# Tuning a minibinder against a Eubacterium DUF2442 protein

The starting design is a 93-residue minibinder set against a DUF2442 domain-containing protein from Eubacterium.

Target sequence: MAKIRDVEAKYGYRLLIELDSGNVIYLNLADKVETVRFYDLKDVKLFDEVETDGYSIYWDYKRIVISLSEIFEITSIRHKEEMENKQNAI

Starting design: MRLTAEEFIERLAELAGRMSAEEFRRALEREAERAREELGEIEVLQVSPNLFAVRIRPGGPFVLFFPNNPNVAFLRGKNLRTPEEVEEFIRSF

The binder's fourth strand pairs, backbone to backbone, with the target strand carrying Val24 and Tyr26. The preceding binder loop reaches the target's Asn28, Ile74 and Thr75, while binder Phe66, Leu75, Ile90 and Phe93 gather around the target's Ile77.

Every structure and every effect on binding here is computed, not measured. Each design mutates the baseline, meaning the best binder so far.

## Design 1

Do p.Glu14Asp, p.Asn68Asp, p.Ile90Trp and p.Arg91Asp together compromise binding?

Result: Yes, predicted binding is weaker.

In the baseline, binder Asn68 makes a backbone hydrogen bond to the target's Lys80, and Ile90 rests against the target's Ile77. Binder Glu14 and Arg91 only graze the target's Arg14 and Arg78, respectively. The variant cannot be placed reliably. Tryptophan may crowd the site, but no single mutation can be blamed.

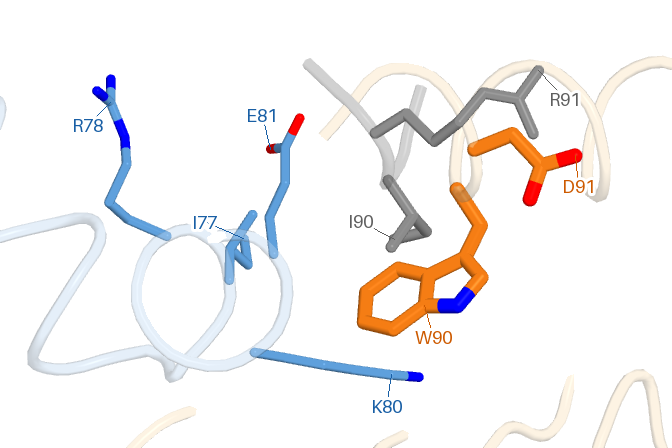
Close-up of p.Ile90Trp and p.Arg91Asp near the target's Ile77 and Arg78, with old side chains gray, new ones orange and target residues blue. Each close-up shows one of several predicted models, with close polar atoms joined by dashes; the discussion ignores those that don't recur across predictions.

## Design 2

Would p.Ala73Leu hurt the binder's grip on the target?

Result: No, binding is predicted to hold about steady.

On the pairing strand, leucine keeps alanine's contacts with the target's Tyr26 and extends to its Arg14 and Asn28. Meanwhile, binder Asn71 loses its hydrogen bond to the target's Ile74 backbone, perhaps offsetting the gain. The baseline stays.

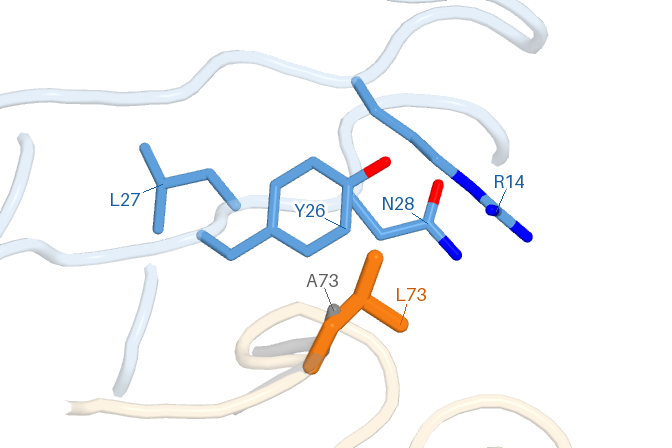
Close-up of p.Ala73Leu with the target's Arg14, Tyr26 and Asn28.

## Design 3

Suppose we introduce p.Phe66Gln. What happens to binding?

Result: Predicted binding decreases.

The binder's loop gives up an aromatic ring lying against the target's Ile77, and the complex becomes uncertain. In this background, a polar amide apparently cannot replace that hydrophobic contact.

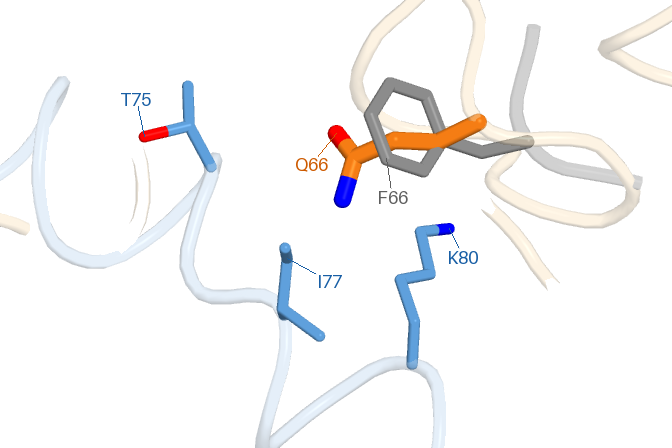
Close-up of p.Phe66Gln with the target's Thr75, Ile77 and Lys80.

## Design 4

Is the combination of p.Glu10Gln, p.Pro49Thr, p.Arg76Tyr and p.Phe93Trp an improvement or a regression?

Result: A predicted regression.

In the baseline, binder Glu10 brushes the target's Arg14 and Tyr26, Pro49 meets its Glu84, and Arg76 pairs with its Val24. The binder's terminal Phe93 nestles among the target's Ile25, Phe72 and Ile77. Tryptophan might be too large there, but without a dependable model of the variant, the cause stays open.

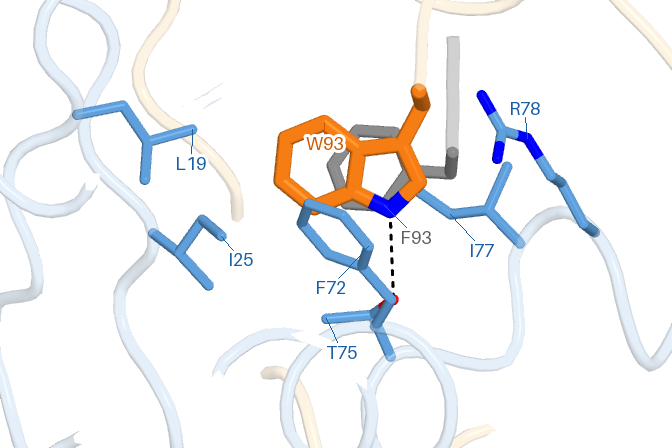
Close-up of p.Phe93Trp with the target's Ile25, Phe72 and Ile77.

## Design 5

Claim: p.Glu10Gln, p.Ala27Val, p.Phe66Gln and p.Ala73Leu together make a better binder. Agree or disagree?

Result: Agree, predicted binding is far better, and this becomes the baseline.

Binder Gln66 still touches the target's Ile77 and adds a hydrogen bond to its Thr75 backbone. Binder Leu73 spreads across the target's Arg14, Tyr26 and Asn28. The loop rearranges its contacts: binder Asn69 and Val72 take over from Asn71 at the target's Ile74, and Pro70 loses its bond to the target's Asn28. Binder Gln10 and Val27, both in helices, make no lasting contact.

Alone, p.Phe66Gln is unfavorable and p.Ala73Leu neutral, so the credit belongs to the combination.

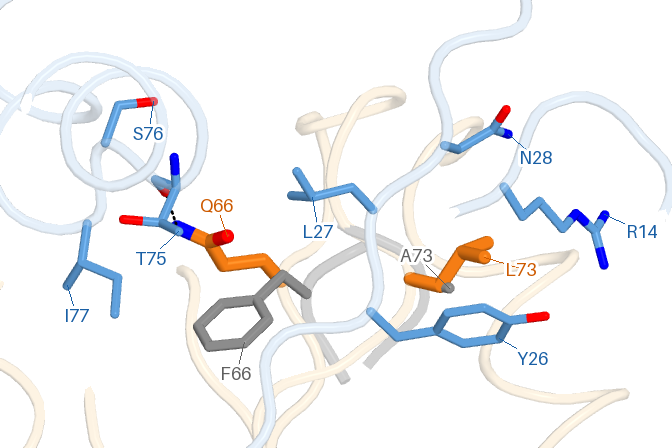
Close-up of p.Ala73Leu and p.Phe66Gln with the target's Arg14, Tyr26, Thr75 and Ile77.

## Design 6

Do p.Arg34Glu and p.Asn50Asp compromise binding?

Result: They don't; they are predicted to strengthen it, and both are carried forward.

Neither binder position, 34 in the second helix or 50 in a loop, holds onto the target before or after. The binder becomes more negative, which could matter at a distance, but the contacts offer no explanation.

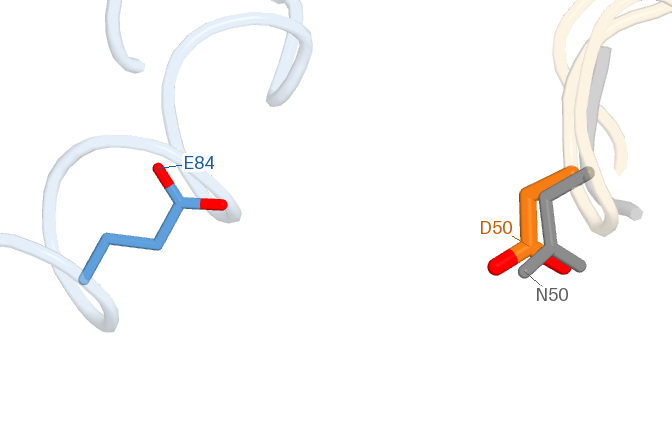
Close-up of p.Asn50Asp with the target's Glu84.

## Design 7

Would p.Leu73Ser hurt the binder's grip?

Result: Yes, it is predicted to weaken binding greatly.

Serine preserves the strand pairing at the target's Tyr26 but no longer reaches its Arg14 or Asn28. Binder Glu14 also loses its salt bridge to the target's Arg14, and Gln66 its bond to the target's Thr75. Leucine's nonpolar bulk seems to steady this version of the interface, although alanine does about as well in the starting design.

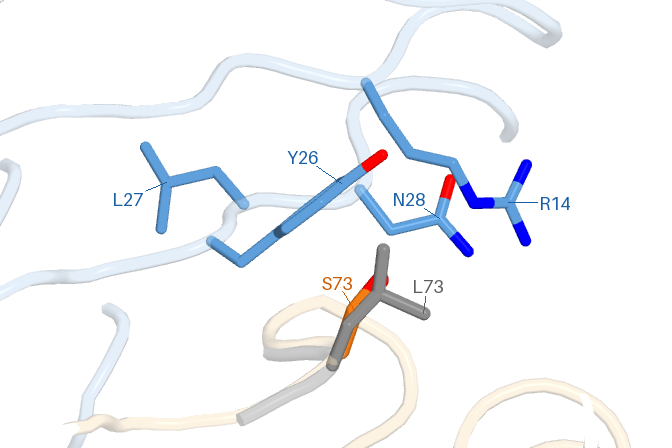
Close-up of p.Leu73Ser with the target's Arg14, Tyr26 and Asn28.

## Design 8

Suppose we introduce p.Asn71Phe. What happens to binding?

Result: Predicted binding drops sharply.

This binder loop residue keeps its backbone bond to the target's Asn28, and the ring adds contacts with the target's Lys32 and Ile74. The contacts alone do not account for the loss. Possibly the loop needs asparagine's ease in forming tight turns.

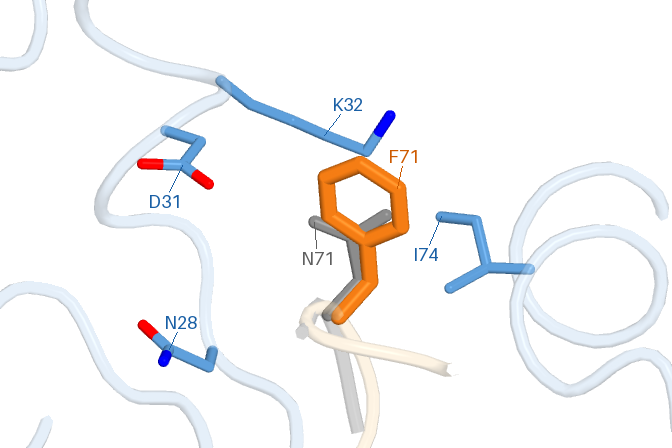
Close-up of p.Asn71Phe with the target's Asn28, Lys32 and Ile74.

## Design 9

Is p.Phe93His an improvement or a regression?

Result: A large predicted regression.

Binder Phe93 lies against the target's Ile25 and Phe72, with its backbone bonded to the target's Arg78. With histidine, no trustworthy binding position emerges. A smaller, more polar ring probably suits this greasy patch poorly.

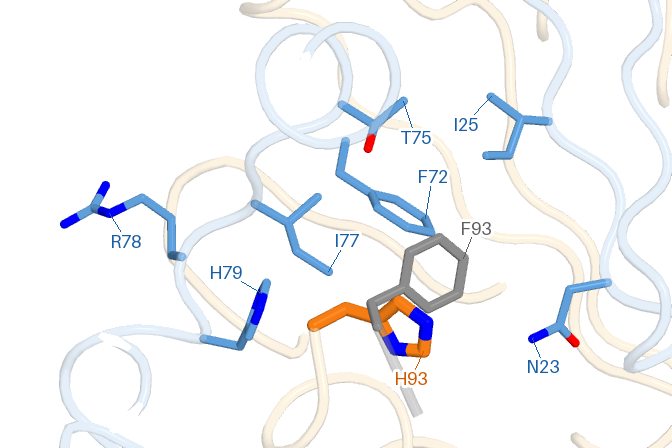
Close-up of p.Phe93His with the target's Ile25, Phe72 and Arg78.

## Design 10

Claim: p.Asn69Gln, p.Pro70Leu, p.Val72Ala and p.Leu73Phe together make a better binder. Agree or disagree?

Result: Disagree; predicted binding is far worse.

The mutations rewrite the binder's approach to the pairing strand. In the baseline, its Asn69 bonds to the target's Ile74 backbone, Pro70 skims the target's Asn28 and Asp31, Val72 meets the target's Ile74 and Thr75, and Leu73 covers the target's Tyr26. The variant's placement is uncertain, so the individual effects cannot be separated.

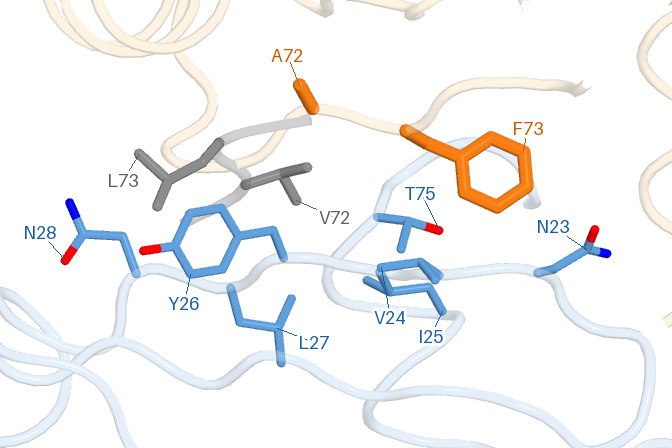
Close-up of p.Leu73Phe and p.Val72Ala, laid onto the earlier design's pose, with the target's Tyr26, Asn28 and Thr75.

## Design 11

Do p.Glu14Arg and p.Phe89Tyr compromise binding?

Result: Yes, severely, according to the prediction.

The first mutation replaces the acidic partner of the target's Arg14 with a like charge. The second adds a hydroxyl to a ring that rests against the target's Asn23. Repulsion is a plausible cause, but neither mutation is isolated and the complex cannot be modelled convincingly.

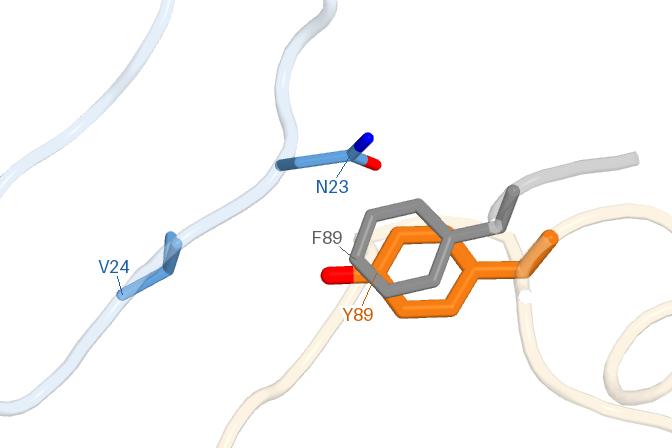
Close-up of p.Phe89Tyr with the target's Asn23 and Val24.

## Design 12

Would p.Glu14Asp with p.Leu73Ile hurt the binder's grip?

Result: Yes, binding is expected to weaken greatly.

The shorter binder Asp14 hardly reaches the target's Arg14, and the salt bridge disappears. Binder Ile73 keeps leucine's contacts and adds the target's Leu27. The lost bridge may be responsible, though isoleucine's different branching could also contribute.

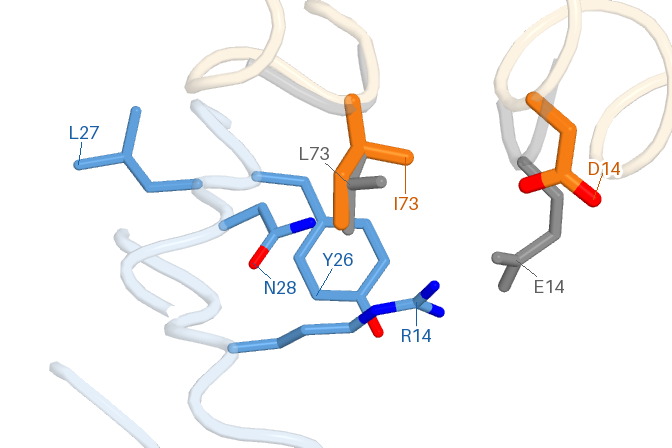
Close-up of p.Leu73Ile and p.Glu14Asp with the target's Arg14, Tyr26 and Leu27.

## Design 13

Suppose we introduce p.Gln10Leu and p.Glu14Asp. What happens to binding?

Result: Predicted binding falls steeply.

Here binder Asp14 keeps the salt bridge to the target's Arg14. Binder Leu10, like glutamine, only brushes the target's Tyr26, and Pro70 regains its backbone bond to the target's Asn28. These contacts leave the loss unexplained, so a broken bridge cannot account for every aspartate variant.

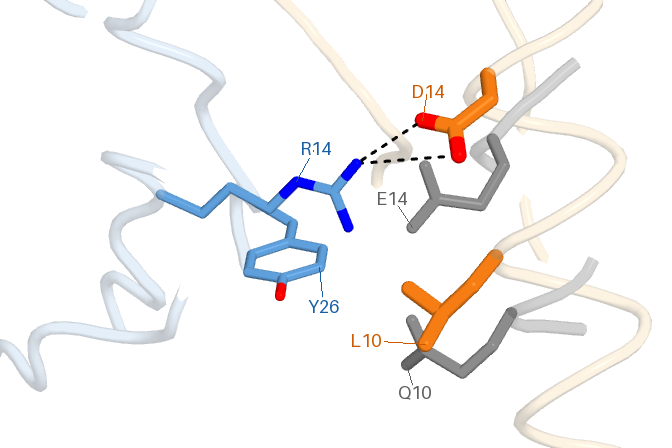
Close-up of p.Glu14Asp and p.Gln10Leu with the target's Arg14 and Tyr26.

## Design 14

Is p.Leu80Ala an improvement or a regression?

Result: A large predicted improvement, and the new baseline.

This binder loop position has no persistent target contact with either side chain. Elsewhere, binder Leu73 gains contact with the target's Leu27. The smaller residue may let the pairing strand settle differently, but the contacts say little about so large a gain.

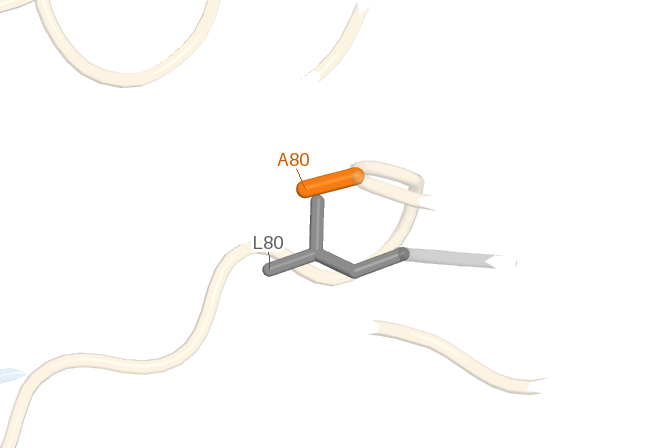
Close-up of p.Leu80Ala, with no target residue near enough to draw.

## Design 15

Claim: p.Asn69Val, p.Val72Leu, p.Ile90Leu and p.Phe93Leu together make a better binder. Agree or disagree?

Result: Disagree; it is predicted to bind far worse.

Binder Val69 and Leu72 touch the target's Thr75 but let go of its Ile74, and binder Gln66 loses its hydrogen bond. Binder Leu90 leaves the target's Ile77, while Leu93 keeps that contact but loses the target's Ile25 and Phe72. New bonds from binder Pro70 and Asn71 to the target's Asn28 and Asp31 apparently cannot compensate. Even swaps among hydrophobic residues can change the fit.

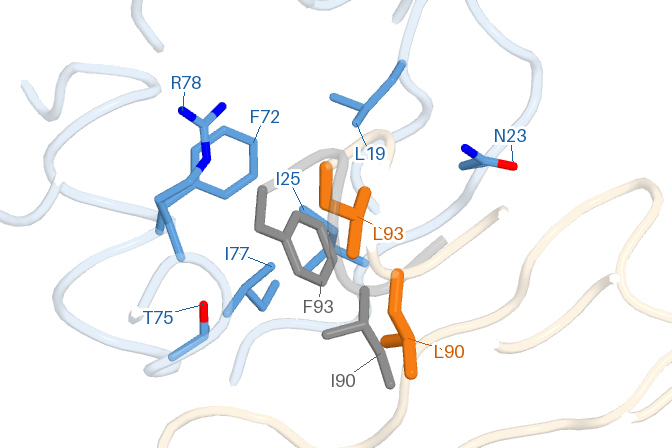
Close-up of p.Phe93Leu and p.Ile90Leu with the target's Ile25, Phe72 and Ile77.

## Design 16

Does p.Asn69Tyr compromise binding?

Result: Yes, predicted binding is weaker.

Tyrosine retains the hydrogen bond to the target's Ile74 backbone and leans against its Ile74 and Ser76. Other contacts appear, including binder Gln66 with the target's Ser76, but binder Leu73 loses the target's Leu27. The bulky ring may shift the fit; the contacts do not settle it.

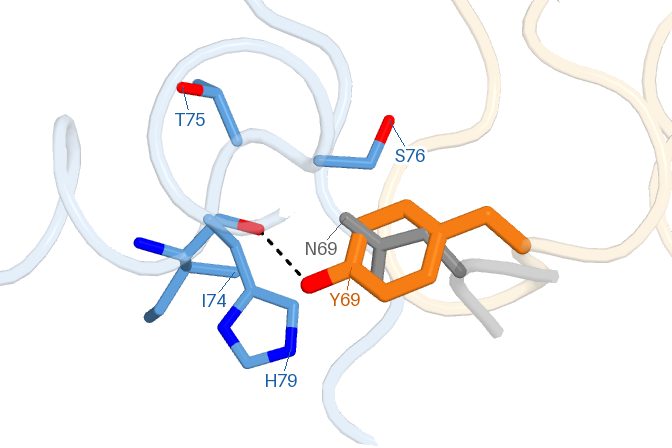
Close-up of p.Asn69Tyr with the target's Ile74, Thr75 and Ser76.

## Design 17

Would p.Gln66Tyr, p.Asn69Asp, p.Phe89Tyr and p.Phe93Leu together hurt the binder's grip?

Result: Yes, modelled binding is far weaker.

Binder Tyr66 trades the bond to the target's Thr75 for packing against its Ser76 and Ile77. Binder Asp69 bonds to the target's Ser76 instead of Ile74, and Tyr89 bonds to the target's Asn23. Binder Leu93 touches the target's Phe72 but loses its Ile25 and Ile77. The new polar contacts may not repay the lost hydrophobic cover, though no mutation is isolated.

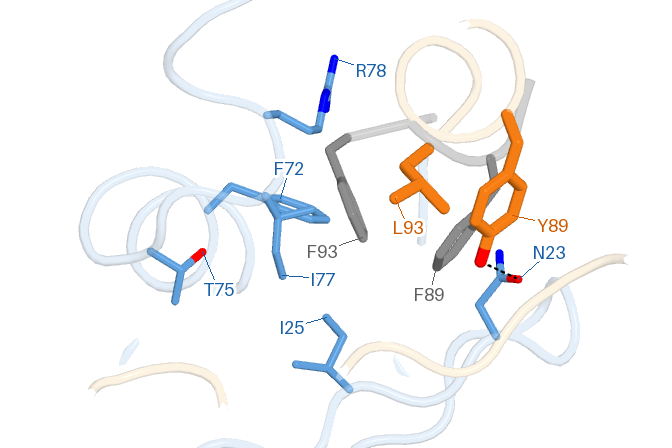
Close-up of p.Phe93Leu and p.Phe89Tyr with the target's Asn23, Ile25, Phe72 and Ile77.

## What the target wants

Design 14 is the best overall, with a confidently modelled interface and far better predicted binding than the start. It carries p.Glu10Gln, p.Ala27Val, p.Arg34Glu, p.Asn50Asp, p.Phe66Gln, p.Ala73Leu and p.Leu80Ala.

Final design: MRLTAEEFIQRLAELAGRMSAEEFRRVLEREAEEAREELGEIEVLQVSPDLFAVRIRPGGPFVLFQPNNPNVLFLRGKNARTPEEVEEFIRSF

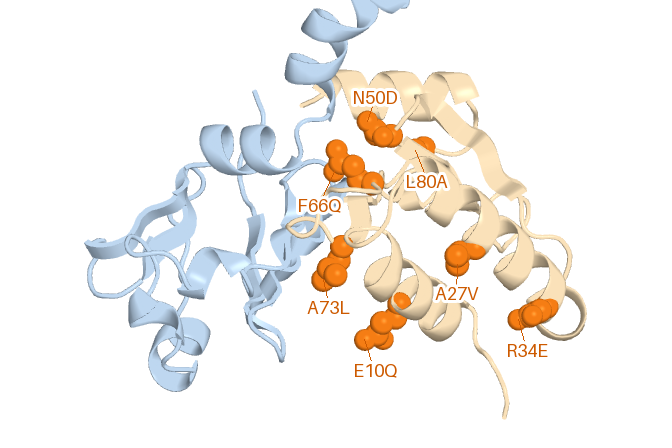
The whole final complex, with the target pale blue, the binder pale orange and side chains that differ from the start as orange spheres.

The predictions favor a binder that pairs its backbone with the target's Val24, Tyr26 and Asn28, with leucine at binder position 73 lying across that strand and glutamate at binder position 14 meeting the target's Arg14. They also favor hydrophobic cover for the target's Ile25, Phe72 and Ile77, supplied by binder Leu51, Leu75, Ile90 and Phe93.

In the binder's loop, the favored arrangement has Gln66 and Asn69 offering amides to the backbone of the target's Thr75 and Ile74, although Gln66 succeeds only alongside other mutations. Away from direct contact, the predictions prefer a small residue at binder position 80, and Glu34 with Asp50 as a pair.

In the binder, they argue against serine at 73, histidine at 93, and large aromatic rings at 69 or 71, even when those rings add contacts. Every variant replacing binder Glu14 or Ile90 is also predicted to fare worse, though always in company with other mutations.